A site that mixes exposed hydrophobic side chains with charged ones poses a double problem: a binder must cover the greasy surface while supplying partners for the polar groups it strips of water. Such a site, spread over helices and loops, was presented by a GreA/GreB C-terminal domain-containing transcription elongation factor from Myxococcia. All structures and binding outcomes described here were computed, not measured.

The target sequence was: MSKAFTREDDSIAPGPEAPAPRLAPGEVRYVTPEGFRALQRELDLQDPSSRRAKMLSATLPLLTVHAPRCEGRAVFGCWVVLRDESGGETSWRIVGPDEADAREHRLSVASPLARELLGKQAGDSVSIELPRGAAEFEIVAIGASDPATR

The starting 83-residue minibinder was: LEEFLREGRRLAELPEREREEYLRRNRRSVRIPPELLEALREAGRNLRNPRQRNFFLSALAEGEFGARTRYVLAMIIIEDREQ

The two are predicted to dock like this:
Amino acid sequence: MSKAFTREDDSIAPGPEAPAPRLAPGEVRYVTPEGFRALQRELDLQDPSSRRAKMLSATLPLLTVHAPRCEGRAVFGCWVVLRDESGGETSWRIVGPDEADAREHRLSVASPLARELLGKQAGDSVSIELPRGAAEFEIVAIGASDPATR
Amino acid sequence: LEEFLREGRRLAELPEREREEYLRRNRRSVRIPPELLEALREAGRNLRNPRQRNFFLSALAEGEFGARTRYVLAMIIIEDREQ
């Protein structure tokens, strides 16, 4: 691992969009199976000398692939349907920070919203503090698959 | 399995520039023969480090990957055996 994969001194700080992941003792950084495979495929396709390849090479071995069953409470990897105060509904999947993407409806487990959702069930309400005030949501549904593809 | 590890060792012994060029030319995912894939799964289950075990087995899930992933997996086994 040391001289054949990466050296610790090769862990160059990632670009502004991605922090350099160094795990604290006992820290676990989760990724979904789907997210892990996407990152692995990206790494295989990147130019080996690129900054992105070096960052992925340092990051992937630190991740723990995690796929708990979605049994009615919001856990890592679950889809949740949220209703805001206006009645608008949006779905989110709770995922690892390294695969999060709001455009793809992937919500980082480290985000304030995800932290409030974990452990909740359909019918529960959550409130998060935003810089501009509290935002409230009701959990309409929780499931293992994207509700838009049912 | 032993041939897979020999290739990993060969790449590790190359100068970095040559290794990078080989990896650059071999980025496409290649399907792993089923017999080798099962041997890799067994080796992965026996890895001592839990994080490496999780990473290793997860990387094998689709049964195909590029040369960089092949190299990384080989080196994980080699280094685990040397511990």

Each step mutated the running best, initially this design. Residues belong to the binder unless assigned to the target.

In the first step, G44A+N54Q was expected to hurt severely. G44, in helix 3, had no steady contact, whereas N54, in helix 4, touched target T64 and hydrogen-bonded to the backbone of target V65. A longer amide might overshoot that backbone, but the variant could not be placed reliably, and either mutation could have been responsible.

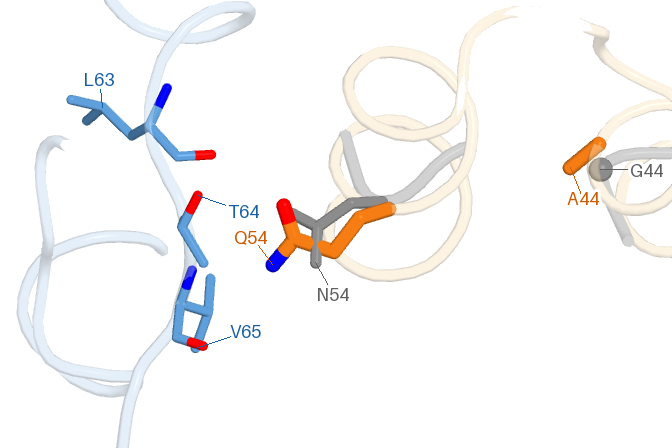
N54Q and G44A are shown with target L63, T64 and V65, with old side chains gray, new ones orange and target residues blue. Only one of the repeated predictions is pictured each time, with dashes for its possible hydrogen bonds; the discussion ignores those that don't recur across predictions.

E20M+R51Y+G66W was also expected to hurt greatly. E20 had rested against target P48 and R51 against target L62, while the backbone of G66 bonded to target D44. No dependable pose emerged; tryptophan may have crowded a loop shaped around glycine.

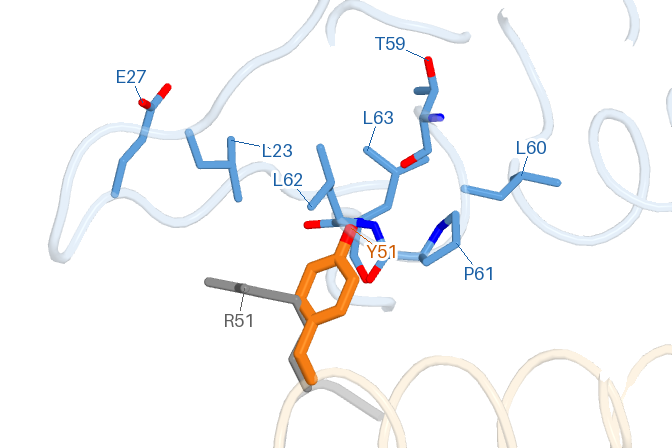
R51Y is overlaid on the earlier pose near target P61, L62 and L63.

For R24I+Q52R+M75Y, the expected harm was again large. R24, in helix 2, had formed a salt bridge with target D47, which isoleucine cannot do. M75 had touched target A4, and Q52 had no steady partner. The new arrangement was too uncertain to confirm a cause.

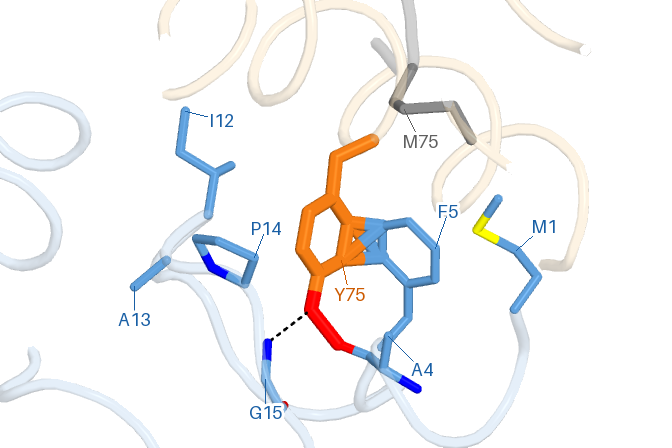
M75Y is shown near target A4 and F5.

A59V+E79R was expected to hurt, though less drastically. A59, in helix 4, had lain against target F36 with its backbone bonded to target Q40, while E79 only grazed the target's N-terminus. Branched valine may fit that close approach poorly, although the variant's placement was unresolved.

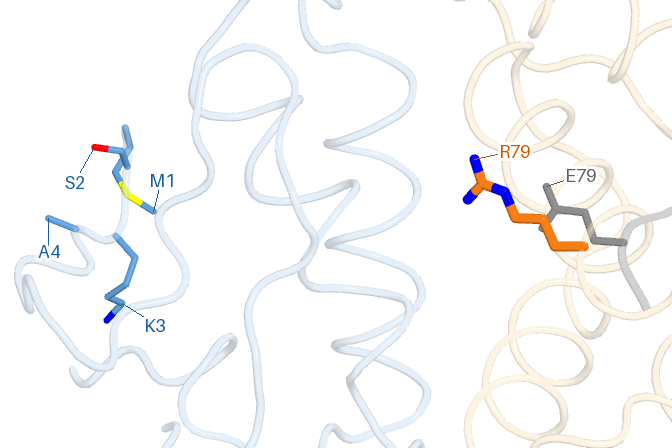
E79R is shown beside target M1, S2, K3 and A4.

R51K+S58A, both in helix 4, was expected to help and became the running best. K51 kept the contact with target L62 and added hydrogen bonds to its backbone and to target T64. A58 met target F36 and V65 as serine had, although A59 lost touch with that phenylalanine. Lysine's compact amine plausibly suited the polar groups, and alanine the hydrophobic patch, but their contributions were not separated.

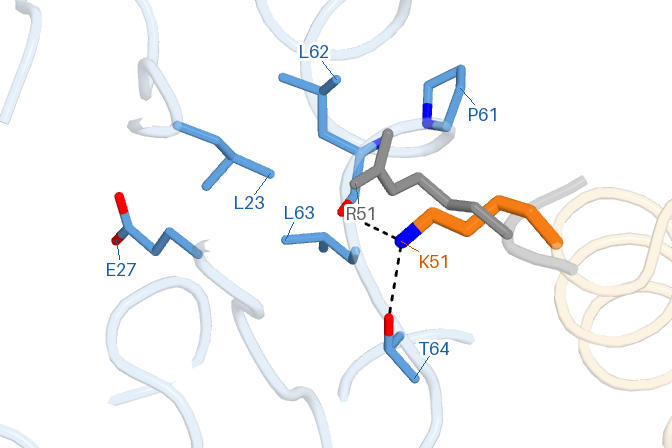
R51K is shown with target P61, L62, L63 and T64.

Large harm was expected from K51D+A58G+A59V, which left no credible complex. Aspartate could not donate lysine's hydrogen bonds, glycine removed the methyl facing target F36 and V65, and valine again enlarged position 59.

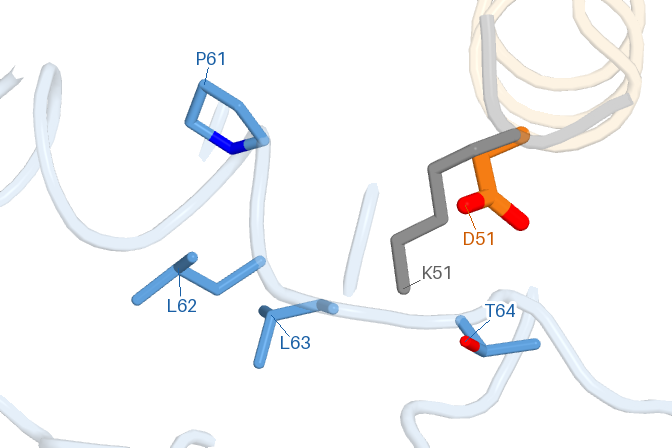
K51D is overlaid on the earlier pose beside target L62 and T64.

R27W+K51E+N54Q was expected to hurt. The loop residue R27 had contacted target D44 and L45, bonding to the latter's backbone. That bond and the backbone bonds of K51 and N54 were all put at risk, and the variant found no settled position.

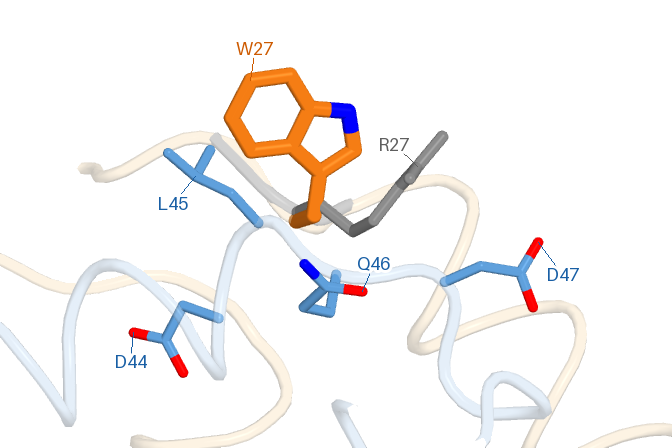
R27W is overlaid on the earlier pose near target D44, L45, Q46 and D47.

With E62L+R68I, binding was expected to suffer badly. E62, in the loop after helix 4, had paired with target R37, and R68, in helix 5, had touched target L43 and bonded to target S57. The pose became uncertain, perhaps because aliphatic side chains could sustain neither polar interaction.

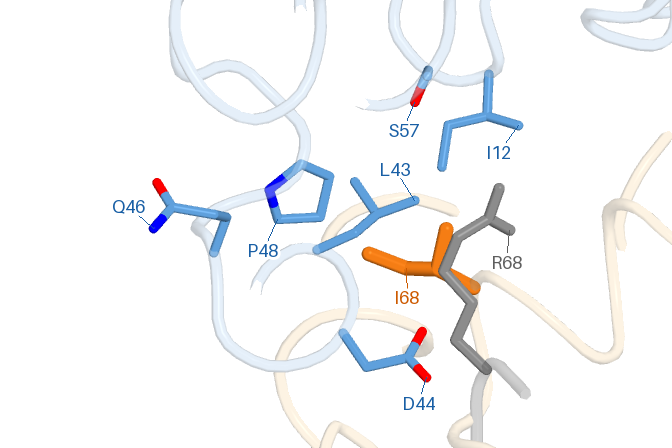
R68I is shown near target L43, D44 and S57.

G44A+N54Q, repeated on the new running best, was again expected to hurt severely. N54 had been lying against target T64 and V65 with its backbone hydrogen bond intact. The mutations at 51 and 58 thus did not make this pair tolerable, and its placement remained unreliable.

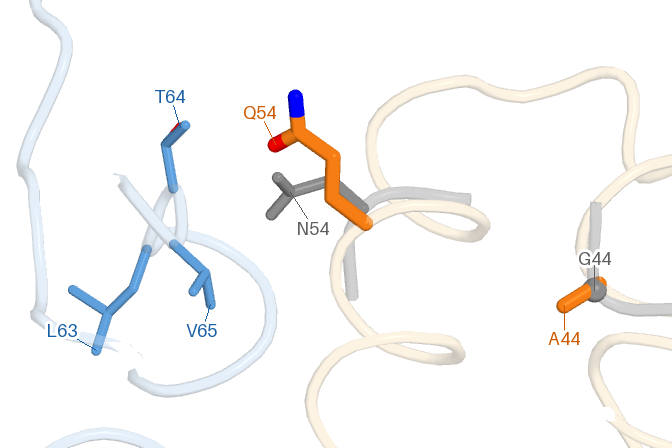
N54Q and G44A are overlaid on the earlier pose with target L63, T64 and V65.

A12S+F65I was expected to hurt. Position 12, in helix 1, stayed out of contact, and I65 brushed target Q40 and D44 as phenylalanine had. L23 gained contact with target P48 while K51 lost its bond to target T64, small changes that did not clearly explain the result.

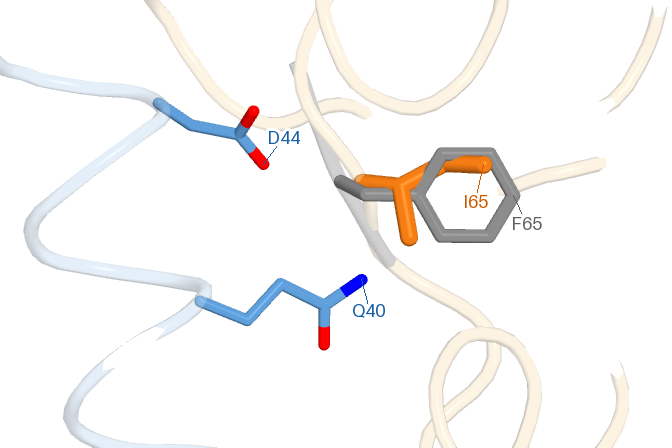
F65I is shown near target Q40 and D44, with the old binder overlaid on the new pose.

The expected cost of E62W+G66H was large. These mutations removed the carboxylate paired with target R37 and put a ring on the glycine bonded to target D44. Lost charge or loop crowding might explain why no trustworthy pose resulted.

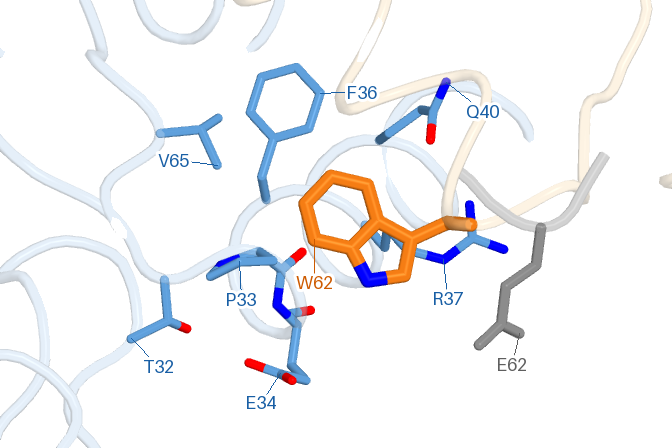
E62W is overlaid on the earlier pose near target F36, R37 and Q40.

K51W+E64Y+F65M was likewise expected to hurt greatly. E64 and F65 had only skimmed the target, so losing the lysine's bonds to target L62 and T64 was the more obvious suspect, though the ill-defined complex could not establish this.

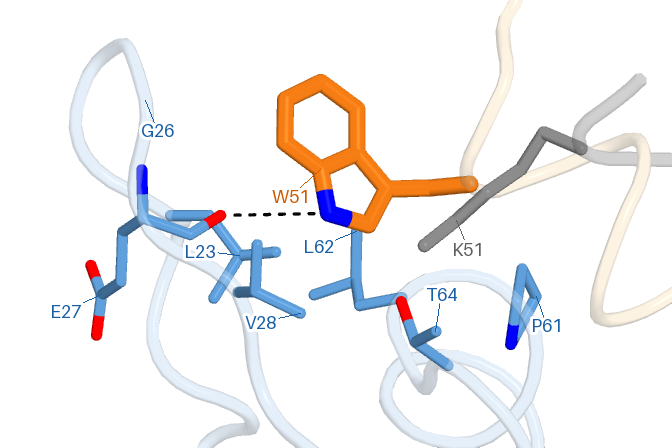
K51W is shown near target L23, P61, L62 and T64.

R27Q+K51M+E64D carried a heavy expected penalty. Methionine approximates lysine's shape without its amine, and glutamine shortened and neutralized the side chain bonded to target L45, while E64 had been marginal. With no reliable pose, the effects could not be disentangled.

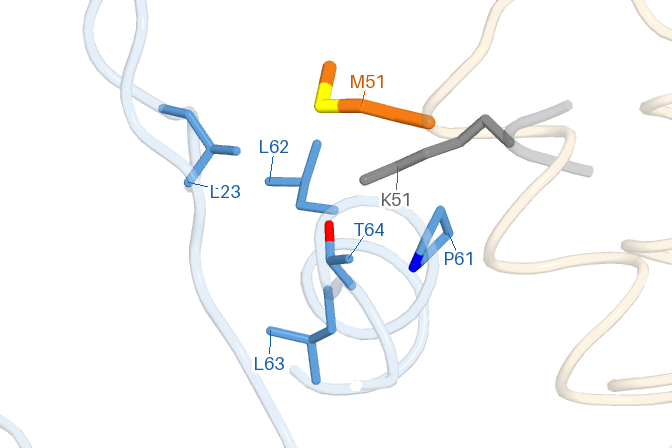
K51M is shown beside target L62, L63 and T64.

E16S+K51H+N54R was expected to hurt severely as well, and gave no convincing placement. E16, in helix 2, had no steady contact, but K51 and N54 had bonded to the backbone of target L62 and V65. Their replacements remained polar, suggesting that reach and geometry mattered too.

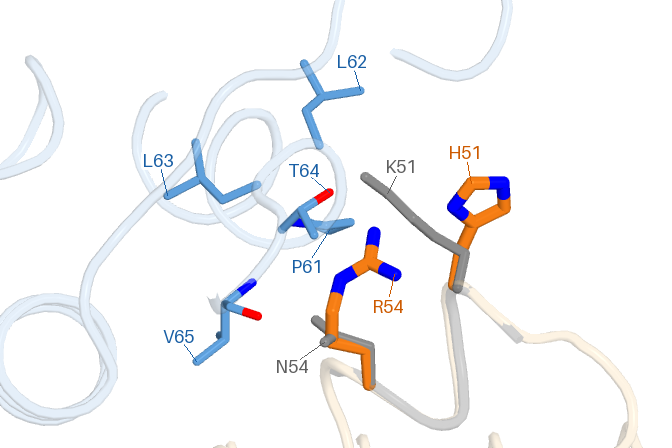
K51H and N54R are overlaid on the earlier pose along target P61 to V65.

N46E+E62D was expected to help and was carried forward. Position 46, in helix 3, had no steady contact before or after. The shorter D62 kept the salt bridge to target R37 while no longer nestling against it, and A59 regained target F36. Unlike leucine or tryptophan, aspartate preserved the charge, which may explain its tolerance, though not necessarily the gain.

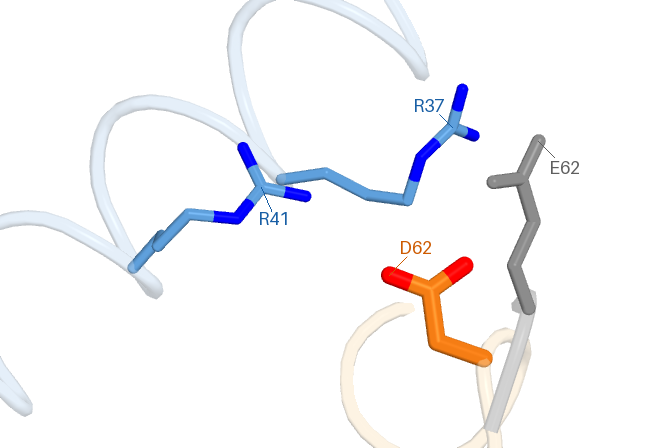
E62D is shown with target R37 and R41.

Q52L+A67G+L73M was expected to make no real difference and was not retained. Previously without steady contacts, positions 52 and 67 now grazed target P61 and D44, respectively, while 73 stayed clear. The pose shifted: E16 paired with target K54, E20 reached target S49, and K51 traded the backbone of target L62 for that of target E27. T69 lost a bond to target Q40, so gains and losses may have cancelled.

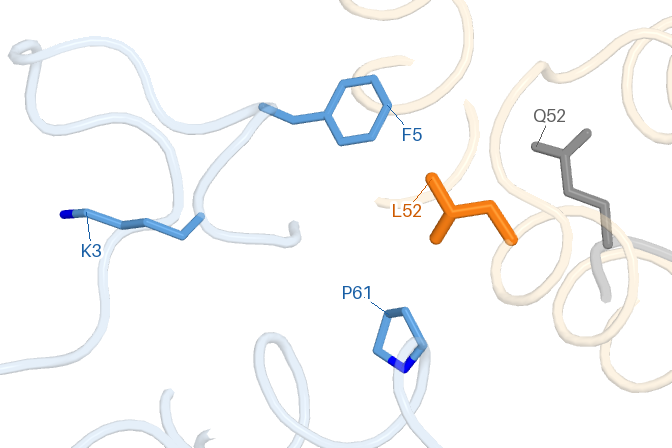
Q52L is shown near target K3, F5 and P61.

R10E+L23F+A67G was expected to help, giving a new running best. In helix 2, F23 sat against target P48, which leucine had scarcely reached; aromatic rings often stack well on proline. Positions 10 and 67 made no steady contact. R27 gained a salt bridge to target D47 while leaving target D44, and T69 lost its bond to target Q40. The ring was a plausible, but not isolated, source of the benefit.

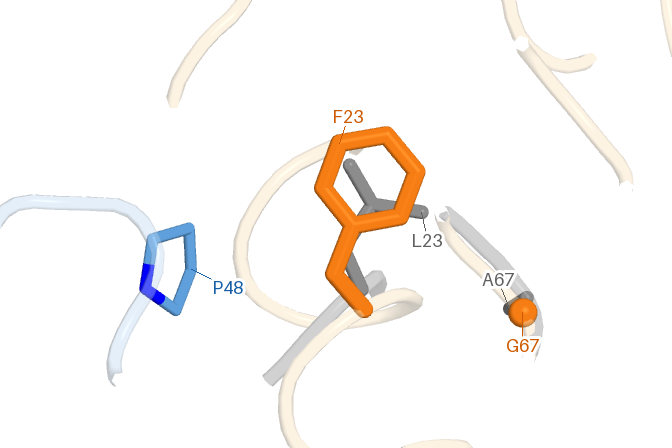
L23F and A67G are shown with target P48.

E13R+R17E+I32V was also expected to help and was kept. These positions, in helix 1, helix 2 and a loop, had no steady target contact before or after, so the contacts left the improvement unexplained.

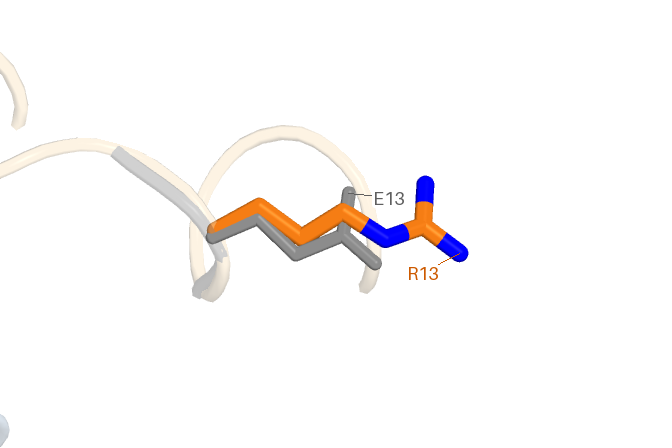
E13R is shown with the old binder overlaid on the new pose and no target residue close enough to draw.

R24L+K51R+G66K was expected to hurt greatly and left the pose undetermined. It removed the salt bridge to target D47, replaced the lysine bonded to target L62, and added bulk to the glycine bonded to target D44. Arginine had been accommodated at 51 in the starting design, making the other mutations likelier culprits.

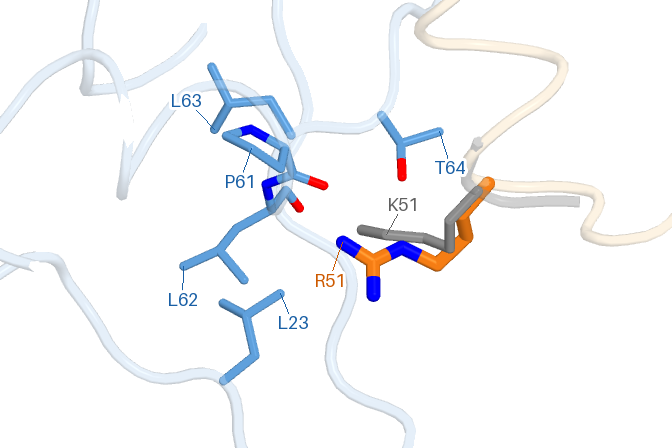
K51R is overlaid on the earlier pose near target L62, L63 and T64.

The best design overall combined R51K+S58A, N46E+E62D, R10E+L23F+A67G and E13R+R17E+I32V. Its predicted binding was far better than that of the start, and its interface was modelled with confidence.

Its sequence was: LEEFLREGRELARLPEEEREEYFRRNRRSVRVPPELLEALREAGRELRNPKQRNFFLAALADGEFGGRTRYVLAMIIIEDREQ

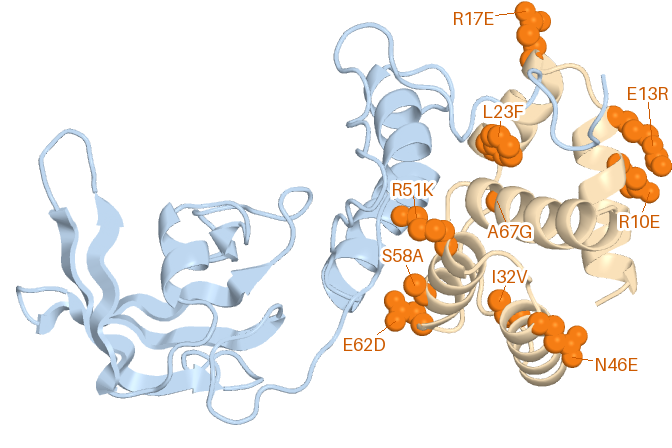
The final complex is shown with the target pale blue, the binder pale orange and side chains differing from the start as orange spheres.

Although mutations were never tested singly, the predictions favored a hydrophobic centre bordered by well-matched polar groups. At that centre, F55 covered target F36, L60 and P61, with small alanines at 58 and 59 alongside. On one flank, lysine at 51 and asparagine at 54 bonded to the backbone of target L62 and V65. On the other, E20 and an aromatic F23 met target P48, while arginines at 24 and 27 paired with target D47. A short acid at 62 faced target R37 and R41, R68 lay against target L43, and the G66 backbone and T69 hydroxyl served as partners for target D44. The predictions disfavored combinations that removed these charges, enlarged A59, G66 or N54, or placed acidic, aromatic or nonpolar side chains at 51.